# Reshaping a minibinder against a Reyranella STAS/SEC14 protein

The binder covers a largely hydrophobic surface of a STAS/SEC14 domain-containing protein from Reyranella sp., where helices and strands are bordered by loops and charged side chains. Every structure and binding effect described here is computed, not measured.

Target sequence: MPLHWTVDSKERLVITIADGDITRDEAESYIAAVNGAGTHTYRKLFDGSRGDTRMTSEDMLALGVQIRKWQAAGGSNPGPIAVVVPPDKAELLSRVLGILATADRPMRVFSESEPARRWIDSLPK

Starting binder: SFKEKEEELRELLSDPEIRRFFKKNRRYVFLILLVMFDIIADDDDDDDDAEEILKAFLNVFEEVEKE

The two are predicted to dock like this:
Amino acid sequence: MPLHWTVDSKERLVITIADGDITRDEAESYIAAVNGAGTHTYRKLFDGSRGDTRMTSEDMLALGVQIRKWQAAGGSNPGPIAVVVPPDKAELLSRVLGILATADRPMRVFSESEPARRWIDSLPK
Amino acid sequence: SFKEKEEELRELLSDPEIRRFFKKNRRYVFLILLVMFDIIADDDDDDDDAEEILKAFLNVFEEVEKE
């Protein structure tokens, strides 16, 4: 599968690796599984450096509505997230995520997985 | 607040260089979508805000994709 994820309930950590073409069905399945496992407040590492998608804006809207419905039942602050992307994409994505970030939810963009993992490990479970 | 974050995002996405980036890099539109929805699922008692954020964000990217 293009999306591979692991949930570590002891460390309260979700690691997701995208490698290949992510379809709408796969994205919906991933989000349902991660949210259904009660990981909303877990620390998250998402490595999208090798991922791609053919989803249209309509697909992404439908996916976003589904995500909204699942997360509306949550009630806790989402955990911090580290995102891994190719080096030439990191600066611009950091600007976008910087707008979205809050003091209660740290977010950072990395160009390699090892620094991203070290940063995530340094944050409270 | 949500309205302030929406305004800042719209201003950033009005930059032609940034628009070209997302037009060529659809995969990162998906990534931002995932991050946005983790953010807007907090204890806010106004459920309409999250859907409005989604619609506003995707409308901007949809305009970029059609150019």

The 67-residue binder has three helices. The first lies against target Ile99, the second reaches strand residues such as target Phe46 and Val83, and the third covers the target from Ser57 to Arg68. All mutations are in the binder, and each round starts from the running best.

## Round 1

Ile18 to Leu and Glu62 to Asn lower computed binding. Originally, Ile18 rests on target Leu92 and Glu62 on target Ser57. The mutant cannot be placed reliably, so contacts offer no explanation.

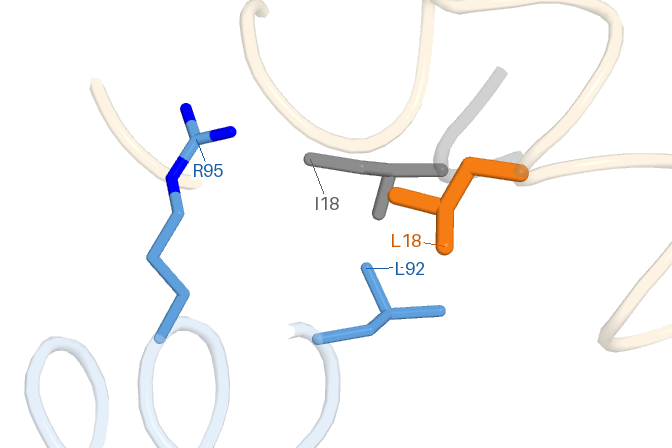
Ile18 to Leu near target Leu92 and Arg95, with the old side chain gray, the new one orange and target residues blue. Each close-up shows one of several predicted models, with close polar atoms joined by dashes; the description keeps to bonds found in a majority of the models.

## Round 2

Glu8 to His, Ala41 to Arg and Glu51 to Lys leave computed binding about level. His8 still meets target Ile99, and position 51 stays peripheral. Arg41 keeps target Gln71 and adds Gly75 and a hydrogen bond to the Ser76 backbone, without net benefit. The starting design remains the running best.

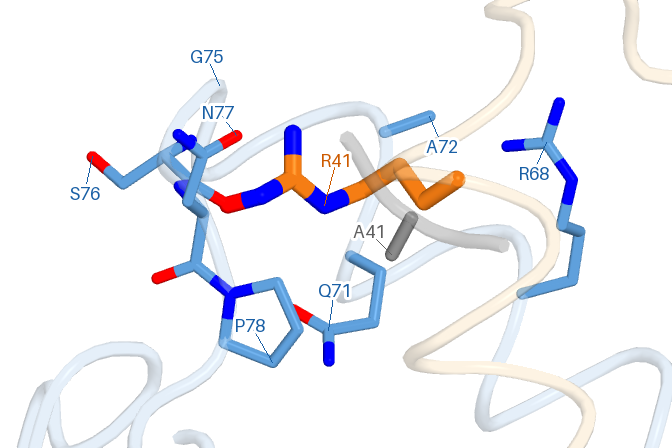
Ala41 to Arg beside target Gln71, Gly75 and Ser76.

## Round 3

With Tyr28 to Trp, computed binding goes up. Both rings lie against target Val85, Pro86 and Lys89, but tryptophan gives up Leu93 and hydrogen-bonds to the Gly48 backbone. The pose shifts, and binder Arg27 pairs its backbone with that of target Thr53. The indole probably helps by combining a broad face with a well-placed donor. Trp28 is carried forward.

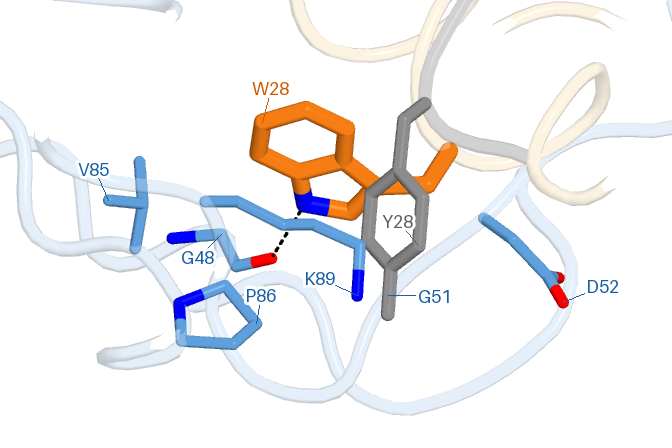
Tyr28 to Trp among target Gly48, Val85, Pro86 and Lys89, with the old binder overlaid on the new pose.

## Round 4

Glu8 to Trp, Asp38 to Ser and Ile39 to Trp make little difference to computed binding and are dropped. Trp8 stays on target Ile99, Ser38 loses a side-chain hydrogen bond to target Gln71, and Trp39 trades target Met107 for Lys44. Gains and losses may cancel.

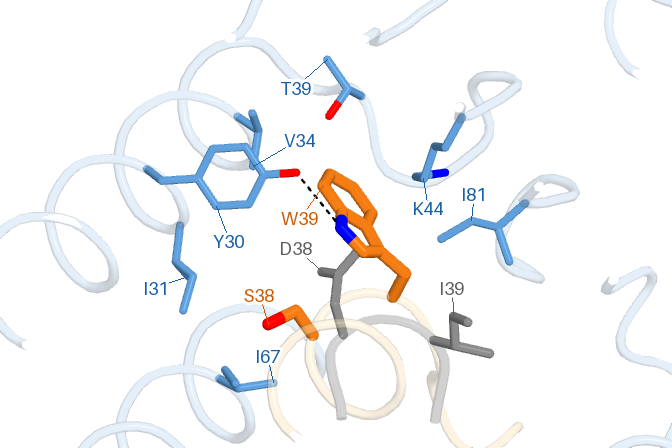
Ile39 to Trp and Asp38 to Ser near target Lys44, Ile67 and Ile81, with the old binder overlaid on the new pose.

## Round 5

Leu58 to His makes the design less likely to bind, by the model. Leucine touches target Ser57, Met60 and Leu61, whereas histidine keeps only Ser57. A polar ring seems poorly suited to this greasy patch.

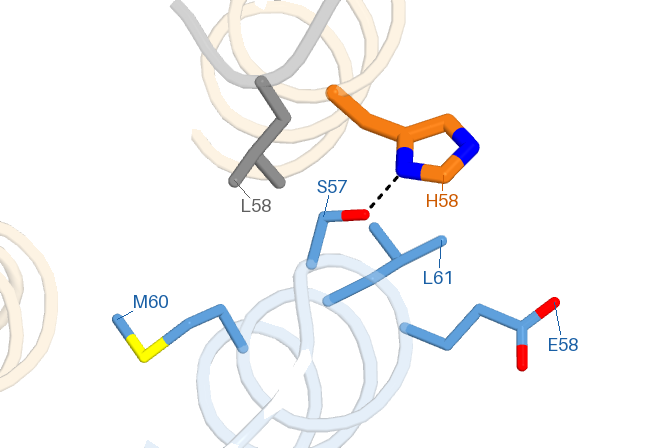
Leu58 to His beside target Ser57, Met60 and Leu61.

## Round 6

After Phe21 to Met and Ile32 to Arg, computed binding falls. Met21 keeps target Leu92 but loses Lys89. Position 32 moves from target Leu93 to Met60 as the pose shifts, and binder Trp28 loses its hydrogen bond. A charge in hydrophobic surroundings is a plausible cause, though neither mutation is tested alone.

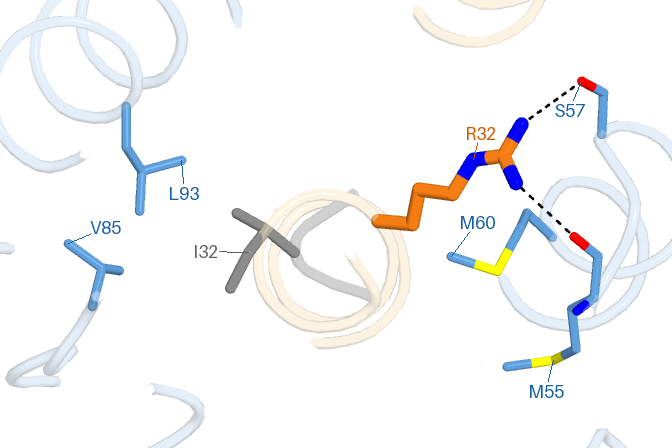
Ile32 to Arg with target Met60, Val85 and Leu93.

## Round 7

Leu58 to Ile sends computed binding down. Isoleucine retains target Ser57 and Leu61 but misses Met60, and the hydrogen bond from binder Trp28 disappears, as it does with histidine. Hydrophobicity alone appears insufficient here: the shape may also need to reach Met60.

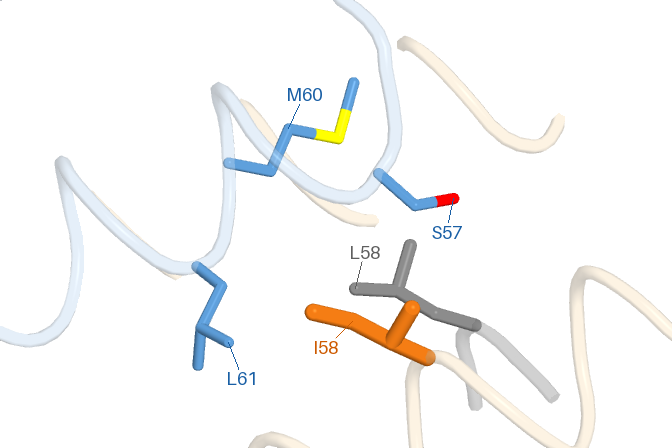
Leu58 to Ile beside target Ser57, Met60 and Leu61.

## Round 8

Phe30 to Asn, Ile39 to Tyr and Ala50 to Phe raise computed binding. Asn30 replaces packing against target Met55 with a hydrogen bond to its backbone. Tyr39 keeps target Ile81 and Met107, adds Pro78 and Arg105, and hydrogen-bonds to the Gly79 backbone. Phe50 covers target Gly64 and Arg68, where alanine hardly reaches. Any of these could contribute, and all three join the running best.

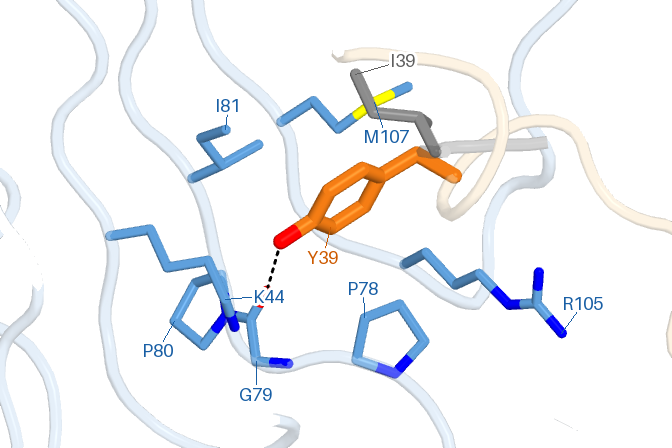
Ile39 to Tyr among target Pro78, Gly79, Ile81 and Arg105.

## Round 9

With Phe57 to Tyr and Leu58 to Phe, the design is more likely to bind, by the model. Position 57 stays on target Leu100, while Phe58 keeps target Ser57 and Met60 but releases Leu61. These contacts do not explain the gain, which may come from helix 2 settling against target Ala18, Ala27 and Val83. Both mutations are kept.

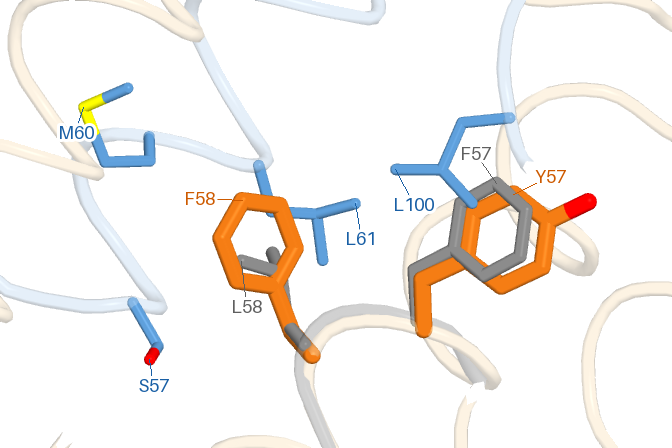
Leu58 to Phe and Phe57 to Tyr with target Ser57, Met60, Leu61 and Leu100.

## Round 10

Asp15 to Glu and Ile18 to Met push computed binding up. Asp15 has no steady partner, but glutamate, one carbon longer, forms a salt bridge with target Arg95. Met18 keeps target Leu92 and also leans on Arg95. Extra reach plausibly lets the pair engage that arginine through both charge and packing. Both are carried forward.

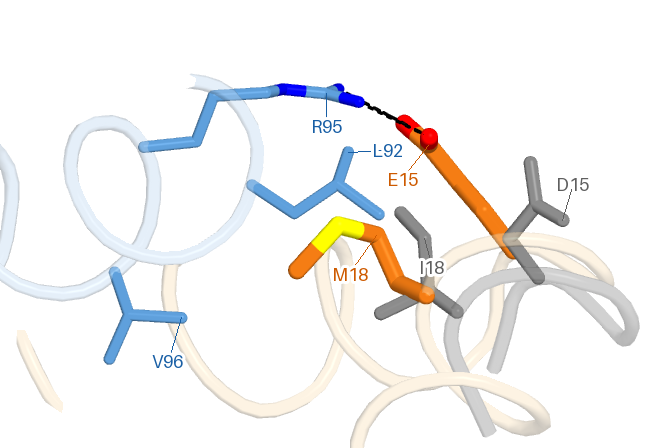
Ile18 to Met and Asp15 to Glu near target Leu92, Arg95 and Val96.

## Round 11

Asn30 to Arg and Tyr39 to Leu cut computed binding sharply. Arg30 preserves the bond to target Met55 but leaves Met60, and it bonds to target Ser57 while binder Arg26 loses that partner. Leu39 gains target Ala101 and Met107 but gives up Pro78, Ile81 and the Gly79 hydrogen bond, which it has no hydroxyl to make. Either mutation could be costly.

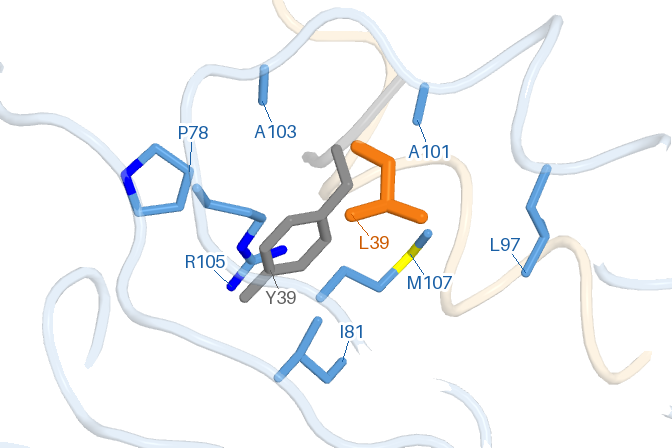
Tyr39 to Leu among target Pro78, Ile81, Ala101 and Met107.

## Round 12

Met36 to Phe leaves computed binding essentially unchanged. The ring holds target Leu97 and Met107 and exchanges Ile81 and Val83 for Ala101. This site seems to accept either hydrophobic shape, and the running best keeps methionine.

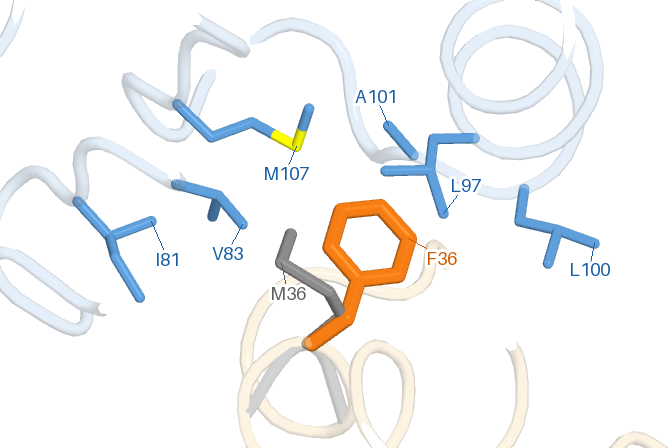
Met36 to Phe among target Leu97, Ala101 and Met107.

## Round 13

Following Leu13 to Asn and Ile32 to Met, computed binding drops steeply. Leu13 only grazes target Val96, and Asn13 has no stable contact. Met32 keeps target Leu93 but swaps Val83 for Gly48. Binder Lys5 also loses target Ile99 and Ala101, so removing the leucine may unsettle helix 1.

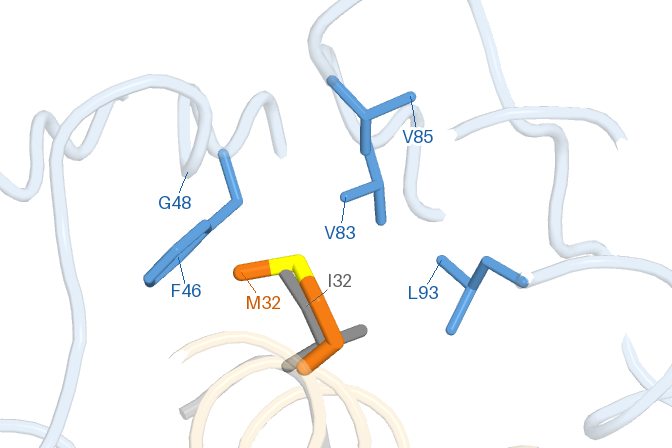
Ile32 to Met near target Gly48, Val83 and Leu93.

## Round 14

Ile40 to Ala and Phe58 to Leu make the design far less likely to bind, by the model. Alanine scarcely reaches target Leu100, which isoleucine covers. Leu58 keeps target Met60 and trades Ser57 for Leu61. Lost hydrophobic bulk is a likely cause, though each position's share is unknown.

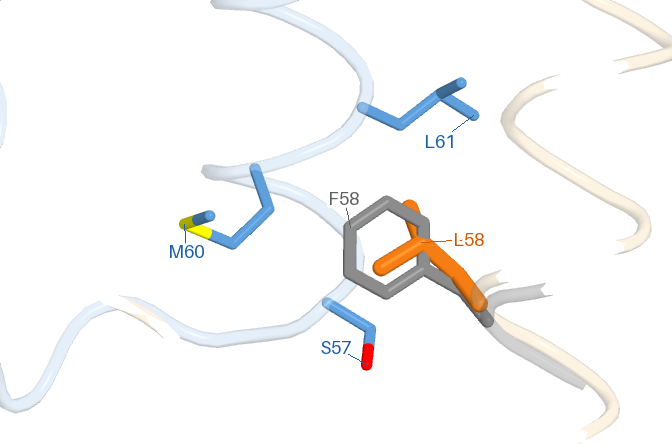
Phe58 to Leu beside target Ser57, Met60 and Leu61.

## Round 15

With Tyr39 to Leu and Asp43 to Ser, computed binding goes down. Neither residue at 43 has a steady target contact. Leu39 again loses target Pro78, Ile81 and the Gly79 hydrogen bond, suggesting that tyrosine's ring and hydroxyl matter here.

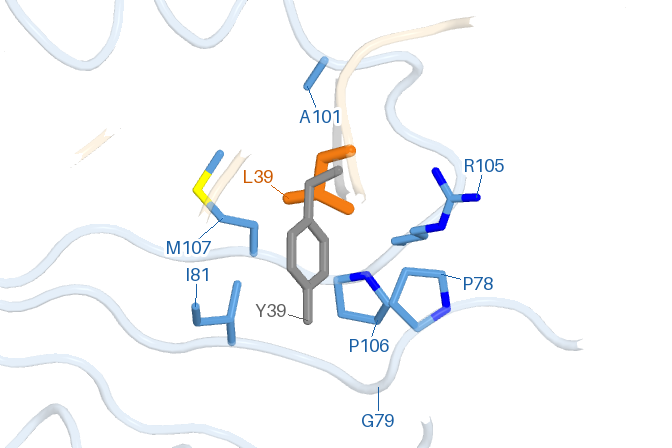
Tyr39 to Leu near target Pro78, Gly79, Ile81 and Arg105.

## Round 16

Asn25 to Asp, Ile32 to Met and Phe58 to Leu reduce computed binding. Asp25 turns a hydrogen bond with target Lys89 into a salt bridge. However, Met32 loses target Val83, and Leu58 leaves target Ser57 and Met60 for Leu61. The charge pair apparently cannot offset the altered packing.

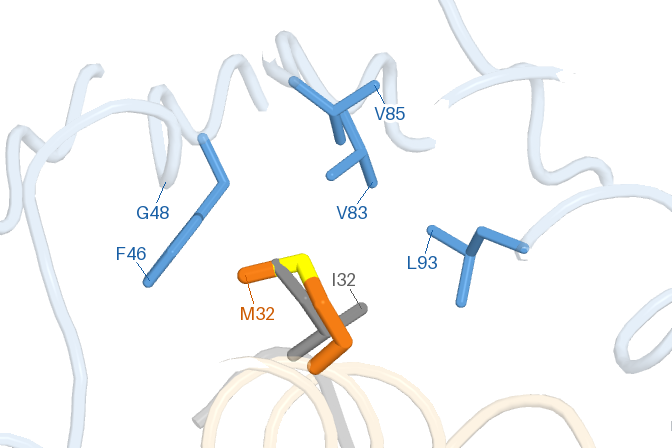
Ile32 to Met among target Phe46, Gly48, Val83 and Leu93.

## Round 17

Asp38 to Ile and Phe50 to Gln bring a large fall in computed binding. Position 38 moves from target Pro78 and Arg105 to Ile31, Ile67 and Gln71, and neighboring binder Tyr39 picks up new partners. Gln50 keeps target Arg68 but loses Gly64. Both a rearranged end of helix 2 and the missing flat ring over glycine may contribute.

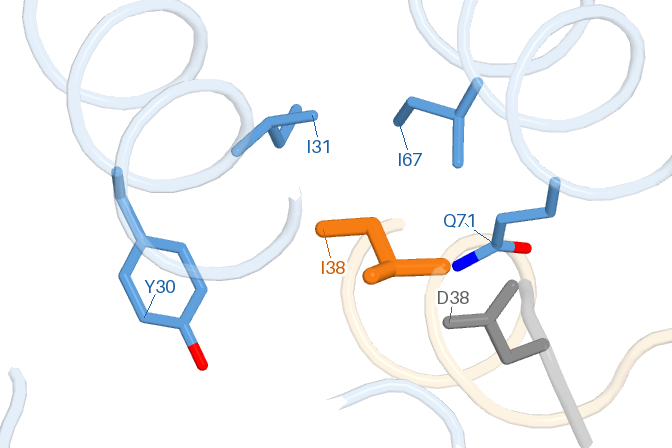
Asp38 to Ile near target Ile31, Ile67 and Gln71, with the old binder overlaid on the new pose.

## Round 18

Leu31 to Tyr and Asp43 to Asn leave the design less likely to bind, by the model. Tyr31 gains a hydrogen bond to the target Gly48 backbone but loses Phe46, while Asn43 merely brushes target Arg105. Binder Arg27 loses packing against target Asp52 and Thr53, so the larger ring may crowd it.

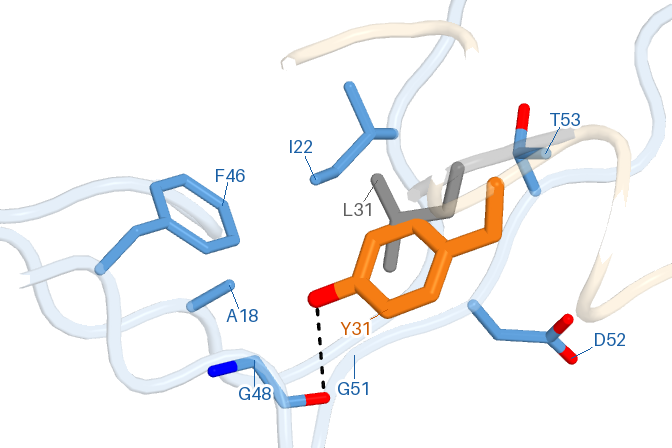
Leu31 to Tyr among target Phe46, Gly48, Asp52 and Thr53.

## Round 19

Trp28 to Phe and Ile32 to Met take computed binding down. Phe28 retains tryptophan's packing partners but cannot donate the hydrogen bond to target Gly48. Met32 this time keeps target Val83 and adds Phe46 and Leu97. The missing bond may outweigh that extra packing, or methionine itself may fit less well.

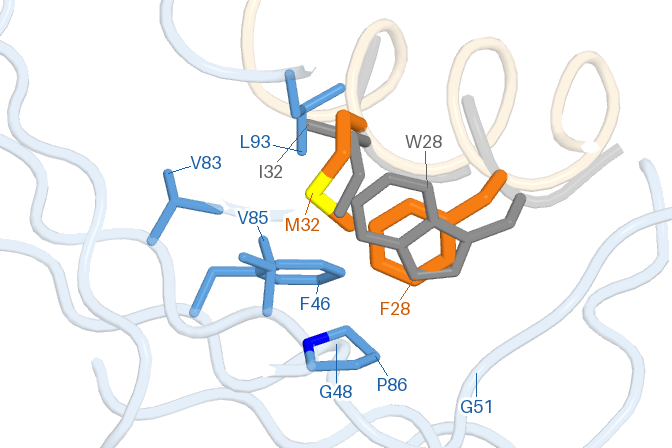
Trp28 to Phe and Ile32 to Met near target Phe46, Gly48, Val83 and Leu93.

## What this target wants from a binder

The overall best is the design from round 10, with computed binding far above the start. It carries Glu15, Met18, Trp28, Asn30, Tyr39, Phe50, Tyr57 and Phe58.

Final binder: SFKEKEEELRELLSEPEMRRFFKKNRRWVNLILLVMFDYIADDDDDDDDFEEILKAYFNVFEEVEKE

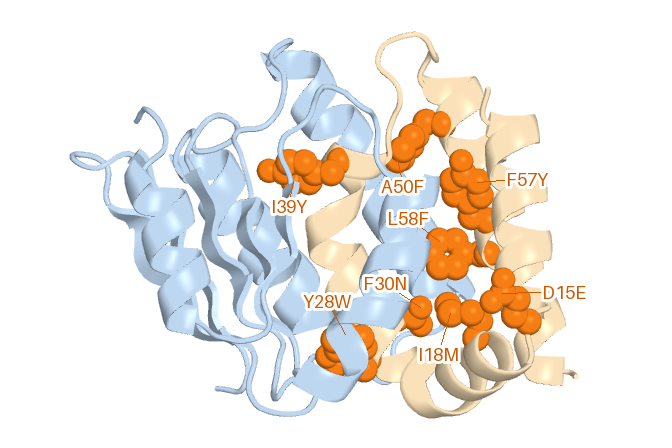
The final complex, with the target pale blue, the binder pale orange and side chains that differ from the start as orange spheres.

The predictions favor a hydrophobic second helix, with Leu31, Ile32, Val35 and Met36 against the target's strands and Ile40 on target Leu100. Position 36 also tolerates phenylalanine. Around this core, they favor side chains that hydrogen-bond to target loop backbones: Trp28 to Gly48, Asn30 to Met55 and Tyr39 to Gly79. Of the retained mutations, only Trp28 shows its benefit in isolation.

On the flanks, the favored design places Glu15 and Met18 against target Arg95, Phe50 over target Gly64, and Phe58 on target Met60.

The predictions disfavor histidine or isoleucine at binder position 58. They also disfavor combinations that put arginine or methionine at 32, tyrosine at 31, isoleucine at 38 or leucine at 39, or that strip hydrophobic bulk from 13, 40 or 50. A new polar contact looks most promising when the packing around it survives.